# Fitting a nanobody to an NAD(P)H-dependent oxidoreductase

The site on this Actinomycetes NAD(P)H-dependent oxidoreductase posed a mixed chemical problem. Hydrophobic side chains lay among charged groups and exposed backbone, so a binder had to cover nonpolar surface without stranding polar atoms away from water.

Target sequence: MAHISTAHLTEHTEEQAAAAALRGELIDEFVNASAYLYTVPMYNLTMPSVFKAWLDQIVVVGRTVRPAPAAGRPAVLISARGGSYGPEAPYHGFDYVVPTLEAILGRAELLSLDVATVVPELTLAPHTASMAPLLPKHAASMAEAHDRARYLATALTKVAA

Starting nanobody: EVQLQASGGGLVQAGGSLRLSCAASGRTFSIYHMAWFRQAPGKEREFVTAIRLDNGRTSYTDSVKGRFTISRDNAKNTVYLEMNSLKPEDTAVYYCATVPSFLIDRVTEPSDYNYWGQGTQVTVSS

Here is the predicted structure of the unmutated complex.
């Protein structure tokens, strides 16, 4: 076999090095920030797959957890959803975005951020005729989300100062 | 990891006034709700008042409406309870409490609150 390609092996090694460099950049970006804003809509009861892929890159024992160099830093998690998941909703208990991310981002043994959440609900109601009776609840949810976001922006200015 | 320090209690005659303070420290970014509960000797802990830190909305138990005022100073992470026209029935240990941001649905239920202060004694003599 006079022409076994070493370029293929070199190409795989170069791809592995590029992936490690990208992961290192994502970790450095996370560690160097003083505050965080994540917009994570609910898709099929859980987070978008691209957000999970990012989490999997930055949650690293020895770099971002145990020790957690970002511990105590403020984070805002905004999670919009088409439906409703609060205590009065038929799907209460089926939000697997906010509890999951509060754990990963916020628990002392994990990333240990100080996580505040904003949860605009019923975002499908303006576009869904059968949800027209829910338009007042959607409007109320959006108003509360905007109030919450304004409060958190002010609180971030105090912490960052 | 929120610590609450309640203060301002004391002995006062009926009709008098007191101002309680509850200062939060530690991980204060995520707290939404501050509440006061009270417990008289031999009685269960009962809801008094609460304030939402994000929008200032308040709620009061019926027996204190018009006499008690809750307020916030978000710059100091502190909530105040101004108690006027005090009655002997207001005698209790007053506790402040708070909860992480996402969990606040039942303002009056002690079991929904994760962090509690040590309490401050209010005694109203007749």
């Amino acid at each position: 076999m006079a022409h076994i390609s070493t370029a293929h092996l070199t190409e795989h090694t170069e791809e592995q090095a590029a992936a490690a460099a990208l992961r290192g950049e994502l970790i450095d970006e996370f560690v160097n920030a003083s505050a965080y804003l994540y917009t994570v809509p609910m898709y099929n009861l859980t987070m978008p797959s691209v957000f999970k892929a990012w989490l999997d890159q930055i949650v690293v024992v020895g770099r971002t957890v145990r020790p957690a160099p970002a511990a105590g830093r403020p984070a805002v998690l905004i999670s919009a959803r088409g439906g409703s998941y609060g205590p009065e909703a038929p799907y209460h208990g089926f939000d697997y975005v906010v509890p999951t991310l509060e754990a990963i981002l916020g628990r002392a043994e994990l990333l240990s951020l100080d996580v505040a959440t904003v949860v605009p609900e019923l975002t499908l109601a303006p576009h869904t005729a059968s949800m027209a009776p829910l338009l007042p609840k959607h409007a109320a949810s959006m108003a509360e989300a905007h109030d919450r976001a304004r409060y958190l922006a002010t609180a971030l200015t105090k912490v960052a100062a | 990891e929120v610590q609450l320090q309640a203060s301002g209690g004391g002995l006062v005659q009926a009709g008098g006034s007191l101002r309680l303070s509850c200062a939060a420290s530690g991980r204060t970014f995520s707290i939404y709700h501050m509440a006061w509960f009270r417990q008289a000797p031999g009685k269960e802990r009962e809801f008094v008042t609460a304030i939402r830190l994000d929008n200032g909305r308040t709620s009061y138990t019926d027996s204190v409406k018009g006499r008690f005022t809750i307020s916030r100073d978000n710059a100091k992470n502190t909530v105040y309870l101004e108690m006027n026209s005090l009655k002997p029935e207001d005698t209790a240990v007053y506790y402040c409490a708070t909860v992480p941001s996402f969990l606040i649905d039942r303002v009056t239920e002690p079991s929904d609150y994760n962090y509690w202060g040590q309490g401050t004694q209010v005694t109203v003599s007749s």

All structures and outcomes here were computed, and none was checked by experiment. Numbering runs sequentially along each chain, without an antibody scheme. Each trial mutated the template, the best nanobody so far, and was compared with it.

## 1. Positions 27 and 52

The first trial put phenylalanine in place of Arg27 and threonine in place of Arg52. In CDR1, Arg27 had hydrogen-bonded to the target's Ser112 and Leu113 backbone; in CDR2, Arg52 had formed a salt bridge with its Glu144.

Predicted affinity decreased sharply, and no reliable binding geometry emerged. Neither replacement carried arginine's charge or reach, so either could have been responsible.

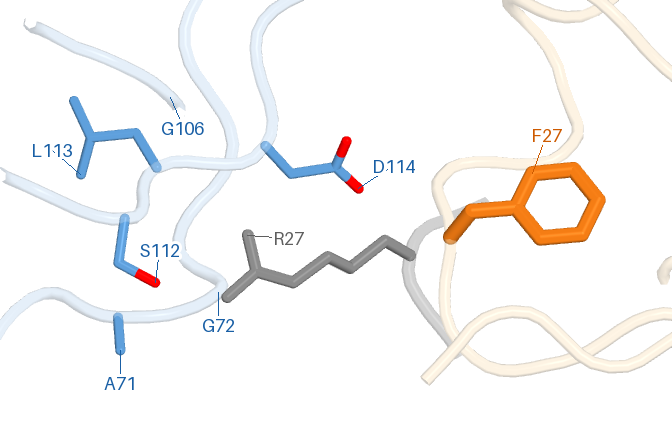
Phenylalanine in place of Arg27, laid onto the template's pose near target Ser112, Leu113 and Asp114, with the old side chain gray, the new one orange and the target blue. In every panel, a dashed line is a polar contact in that particular model; the discussion ignores those that don't recur across predictions.

## 2. Positions 100 and 102

CDR3 received lysine in place of Pro100 and tyrosine in place of Phe102. The proline had no stable contact, while the phenylalanine had rested on the target's Val98 and Val119.

This variant ranked higher and became the template. Lys100 formed a salt bridge with target Asp114. Tyr102 kept both valine contacts, touched target Thr117 and hydrogen-bonded to Asp95. Each mutation added a plausible polar interaction, but their contributions were not separated.

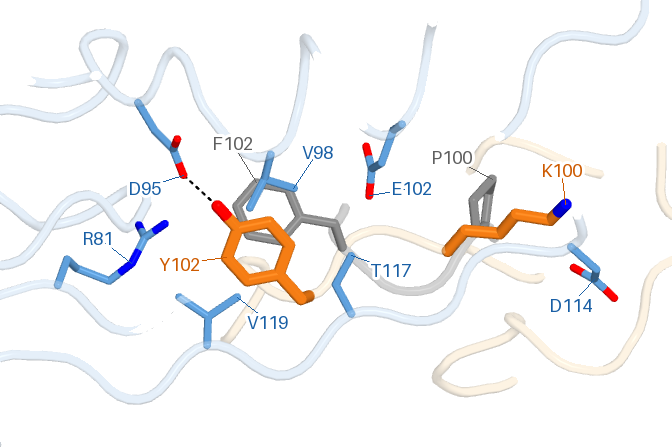
Lysine in place of Pro100 and tyrosine in place of Phe102, with target Asp95, Val98, Asp114 and Val119.

## 3. Positions 52 and 102

Lysine went in place of both Arg52, the partner of target Glu144, and Tyr102, which had lain against the target's valines.

The pair was predicted to destabilize the complex. The nanobody bound in a different pose, where Lys52 had no lasting partner and the Lys102 backbone hydrogen-bonded to target Asp114. Positive charge alone had not preserved the salt bridge, although losing the aromatic ring may also have mattered.

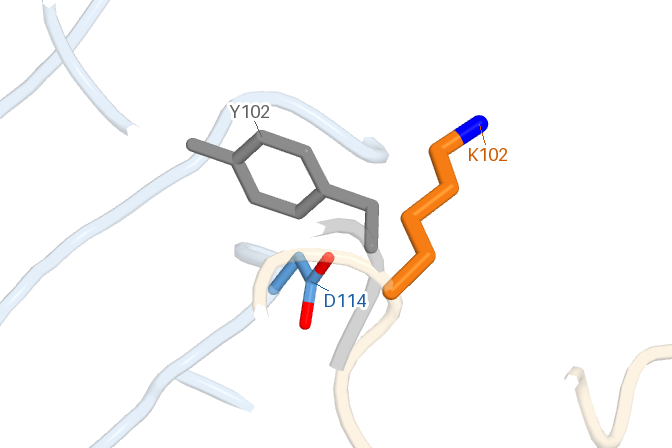
Lysine in place of Tyr102 near target Asp114, with the template laid onto the variant's pose.

## 4. Position 31

The single mutation was aspartate in place of Ile31, a CDR1 residue that had only grazed target Arg148.

The design ranked far lower and could not be placed reliably on the target. So light a contact did not explain this. Possibly the carboxylate was costly to bury near target Ala116 and Leu152, or the isoleucine had supported the loop's shape.

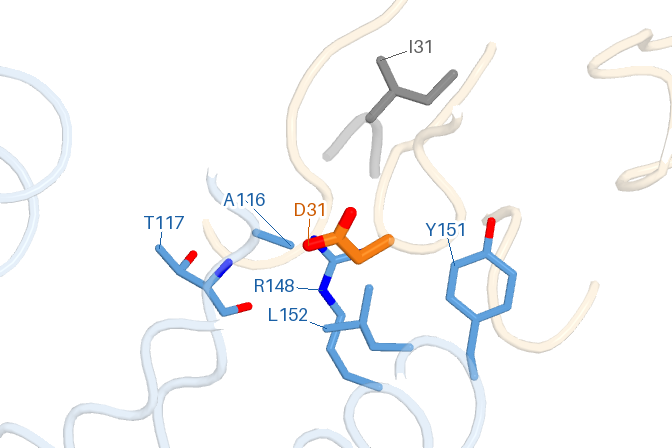
Aspartate in place of Ile31, laid onto the template's pose near target Ala116, Arg148 and Leu152.

## 5. Position 33

Next came methionine in place of His33, a CDR1 residue with no persistent target contact.

Predicted affinity increased, and Met33 was carried forward. It made no persistent contact either, so the interface offered no explanation; better packing within the nanobody was one possibility.

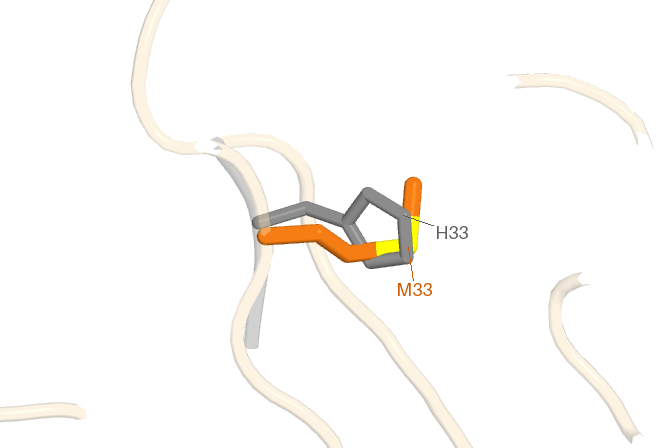
Methionine in place of His33, with no target residue close enough to draw.

## 6. Positions 32, 53 and 105

This trial combined glycine in place of Tyr32, alanine in place of Leu53 and serine in place of Asp105. The first two had brushed target Arg148 and Tyr151, respectively. Asp105 had touched target Pro87, near the like-charged Glu88.

The combination ranked lower. Gly32 still skimmed Arg148, Ala53 lay against Tyr151 and Ser105 kept Pro87, but the nanobody's Lys100 lost its salt bridge. Trimming these side chains may have loosened the loops.

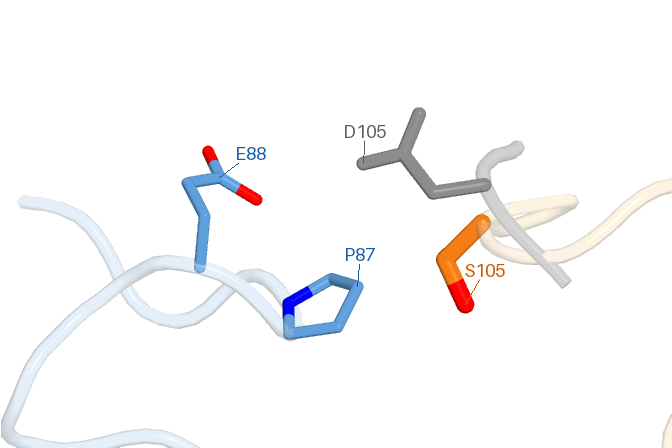
Serine in place of Asp105, beside target Pro87 and Glu88.

## 7. Positions 29, 30 and 32

CDR1 took serine in place of Phe29, leucine in place of Ser30 and glutamine in place of Tyr32. Phe29 had occupied a hydrophobic patch including target Pro74, Val76, Ala116, Leu152 and Leu156. Ser30 had hydrogen-bonded to target Asp114, and Tyr32 had grazed Arg148.

Predicted affinity fell. In a shifted pose, Ser29 made only glancing contacts, Leu30 took over part of the patch, and Gln32 hydrogen-bonded to target Arg148 and the Thr117 backbone. These gains probably could not repay the loss of the buried ring and the bonds to Asp114.

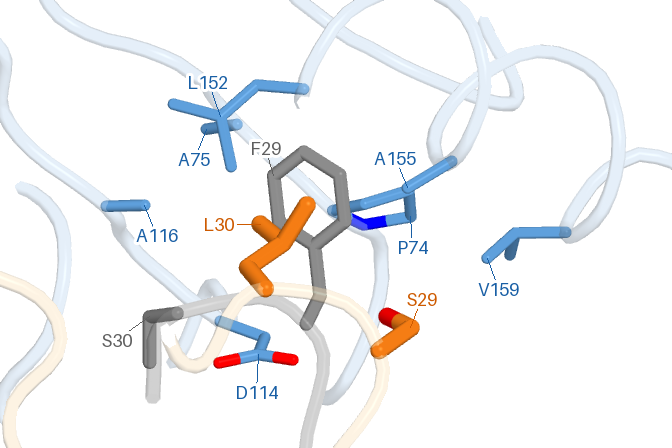
Serine in place of Phe29 and leucine in place of Ser30, with target Pro74, Asp114, Ala116 and Leu152.

## 8. Position 103

Tyrosine was tried in place of Leu103, a CDR3 residue without a regular target partner.

The ranking was essentially unchanged, so the template stayed. Tyr103 met the target's Tyr85 and Gly86 and hydrogen-bonded to its Arg81 and Glu121, while the neighboring Tyr102 lost its bond to target Asp95. In this setting, the gains may simply have been offset.

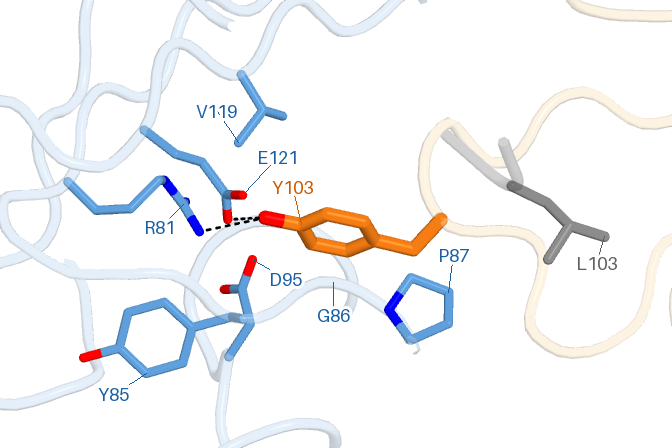
Tyrosine in place of Leu103, with target Arg81, Tyr85, Gly86 and Glu121.

## 9. Positions 52, 53 and 54

CDR2 received lysine in place of Arg52, methionine in place of Leu53 and asparagine in place of Asp54. Arg52 and Asp54 had formed salt bridges with target Glu144 and Arg148, respectively, while Leu53 had brushed Tyr151.

A large drop in predicted affinity followed, with no dependable pose. Asparagine removed one charge and lysine reshaped the other, plausibly disrupting the match to this target helix.

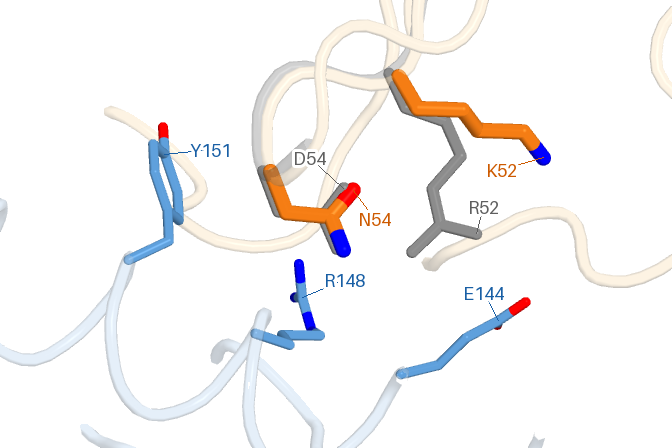
Lysine in place of Arg52 and asparagine in place of Asp54, laid onto the template's pose near target Glu144, Arg148 and Tyr151.

## 10. Positions 29, 30 and 101

The mutations were tryptophan in place of Phe29, tyrosine in place of Ser30 and isoleucine in place of Ser101. Phe29 had filled the hydrophobic patch, Ser30 had bonded to target Asp114, and Ser101 had lightly touched target Glu102.

The variant ranked much lower, and its placement was uncertain. All three side chains grew, so crowding was a reasonable suspicion, though no single culprit was established.

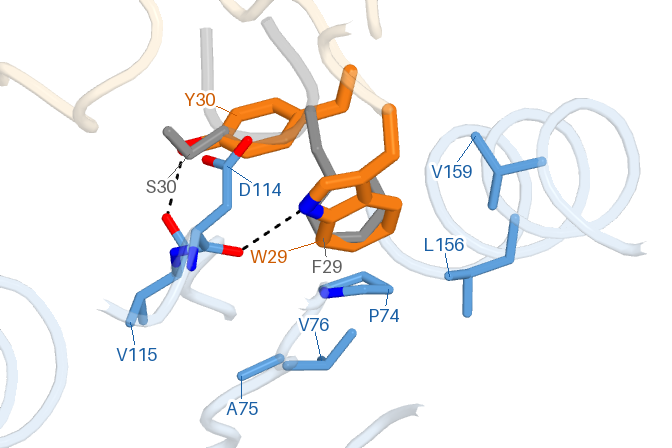
Tryptophan in place of Phe29 and tyrosine in place of Ser30, with target Pro74, Val76, Asp114 and Leu156.

## 11. Position 105

Threonine went in place of Asp105, which had sat against target Pro87 and close to Glu88.

Predicted affinity held about level, and the mutation was not kept. Thr105 still touched Pro87, suggesting that the nearby like charges had cost little.

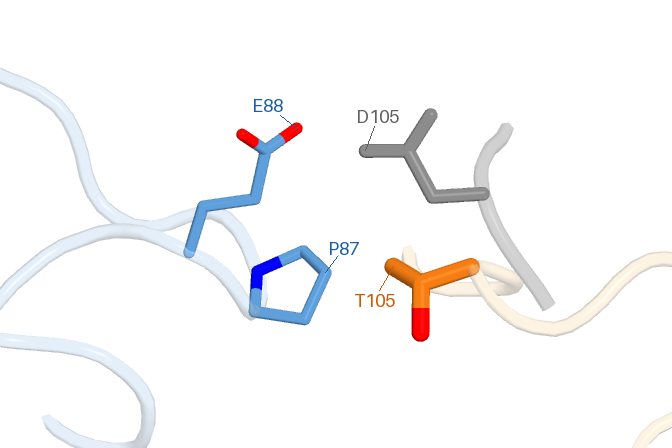
Threonine in place of Asp105, beside target Pro87 and Glu88.

## 12. Positions 30, 101 and 103

This trial joined glycine in place of Ser30, asparagine in place of Ser101 and tyrosine in place of Leu103. Ser30 had bonded to target Asp114, Ser101 had grazed Glu102, and Leu103 had lacked a partner.

Together they were predicted to stabilize the complex greatly, and the variant became the template. Tyr103 lay against target Tyr85, Gly86, Pro87 and Val119, hydrogen-bonding to Glu121 and the Gly86 backbone. Gly30 made only light contacts and Asn101 no steady ones. The nanobody's Ile31 and Tyr32 gained hydrogen bonds to target Tyr151 and Thr117, although Tyr102 again lost Asp95.

Since tyrosine alone had made no difference, Gly30, Asn101 or both may have let the loops settle more favorably around it.

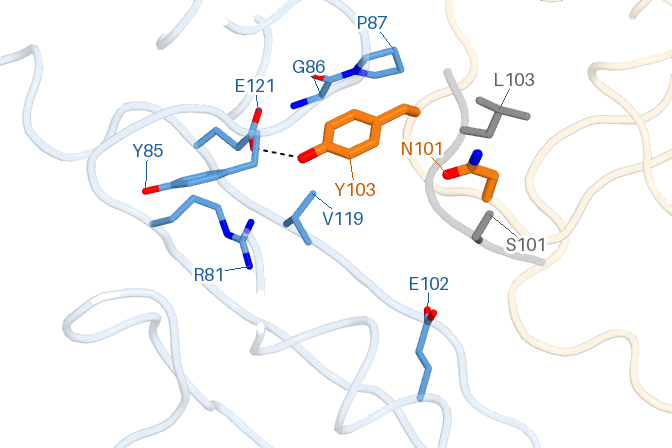
Tyrosine in place of Leu103 and asparagine in place of Ser101, with target Tyr85, Gly86, Glu102 and Glu121.

## 13. Position 103

Leucine returned in place of Tyr103, which had bridged the target's Tyr85 loop and Glu121.

Predicted affinity decreased steeply. Leu103 found no steady contact, and the nanobody's Tyr32 lost its hold on target Thr117 and Arg148. This single reversal showed that the new template depended on Tyr103, perhaps partly to keep CDR1 seated.

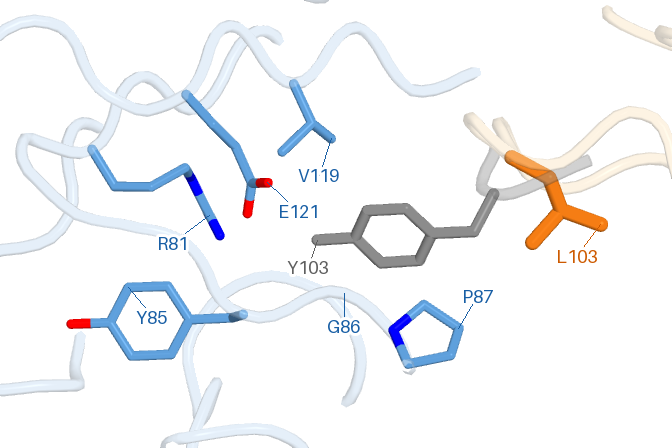
Leucine in place of Tyr103, with target Tyr85, Gly86, Val119 and Glu121.

## 14. Position 103

Methionine was put in place of Tyr103, exchanging the ring that met the target's Tyr85 loop for a flexible chain.

This design ranked far below the template. Met103 reached only target Val119, and Tyr32 again lost its bond to target Thr117. Hydrophobic length apparently could not substitute for a flat ring with a hydroxyl.

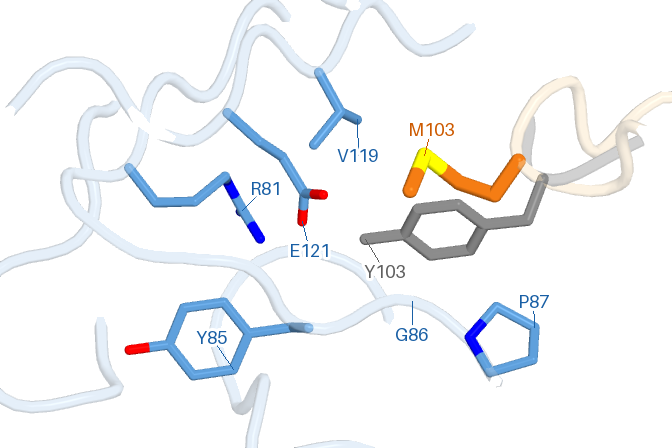
Methionine in place of Tyr103, with target Tyr85, Val119 and Glu121.

## 15. Positions 102 and 103

Glycine in place of Tyr102 accompanied leucine in place of Tyr103. Tyr102 had covered target Val98, Thr117 and Val119, while Tyr103 had engaged the Tyr85 loop and Glu121.

The result ranked lower. Gly102 retained a backbone hydrogen bond to target Arg148, Leu103 had no steady partner, and the nanobody's Asp54 lost its salt bridge. The decline was milder than with leucine alone, perhaps because a more flexible CDR3 let Asn101 reach target Val115 and Ala116.

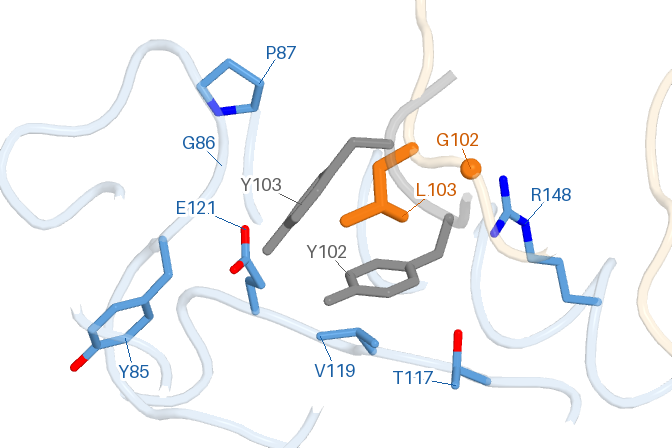
Glycine in place of Tyr102 and leucine in place of Tyr103, with target Tyr85, Thr117, Val119 and Arg148.

## 16. Positions 29 and 103

Leucine went in place of Phe29, the occupant of the hydrophobic patch, and lysine in place of Tyr103, the partner of target Glu121.

The mutations were predicted to destabilize the complex strongly. Leu29 kept much of the patch but missed target Val76 and Leu156. Lys103 only skimmed target Val119 and Glu121, forming no salt bridge. Losing Tyr103 could have accounted for the whole decline, leaving the cost of Leu29 unknown.

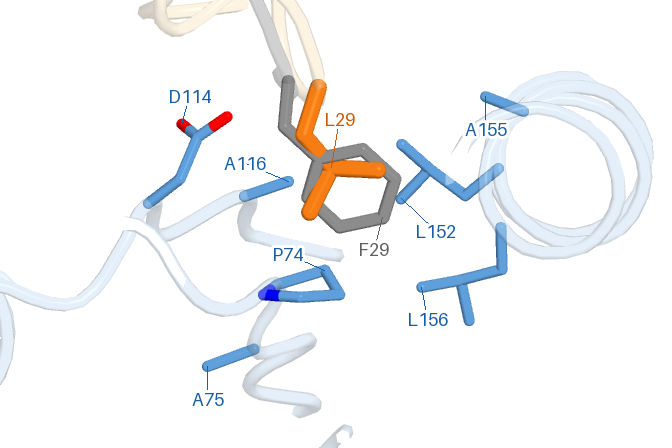
Leucine in place of Phe29, with target Pro74, Ala116, Leu152 and Leu156.

## What this target wanted

The best design came from trial 12 and ranked far above the start, with a confidently predicted interface. It carried Gly30, Met33, Lys100, Asn101, Tyr102 and Tyr103.

Final nanobody: EVQLQASGGGLVQAGGSLRLSCAASGRTFGIYMMAWFRQAPGKEREFVTAIRLDNGRTSYTDSVKGRFTISRDNAKNTVYLEMNSLKPEDTAVYYCATVKNYYIDRVTEPSDYNYWGQGTQVTVSS

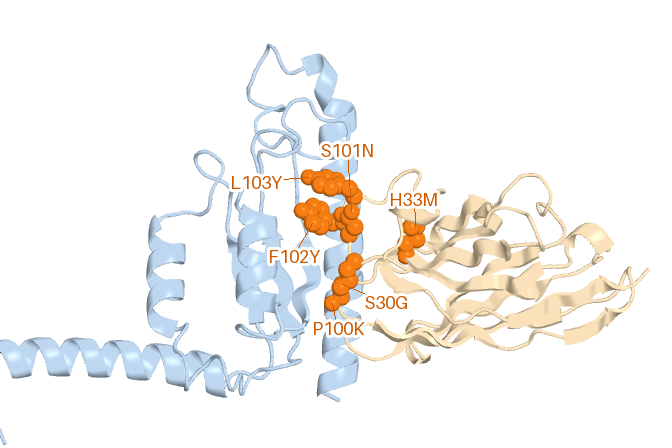
The final complex, with the target pale blue, the nanobody pale orange and side chains that differ from the start as orange spheres.

The predictions favored two aromatic anchors on the binder: Phe29 in the target's hydrophobic patch, and Tyr103 between its Tyr85 loop and Glu121. Tyr103 had the most direct support, but only alongside Gly30 and Asn101. Met33 also helped, without steady target contact.

Around these anchors, the favored design placed Tyr102 on the target's valines and Tyr32 and Arg27 against its backbone. Binder Arg52, Asp54 and Lys100 paired with target Glu144, Arg148 and Asp114, respectively. Those preferences rested on combined mutations and were less certain.

The predictions argued against aspartate at binder position 31 and leucine or methionine at 103. More tentatively, they discouraged replacing Arg52 or enlarging positions 29 and 30 together, while position 105 tolerated either aspartate or threonine.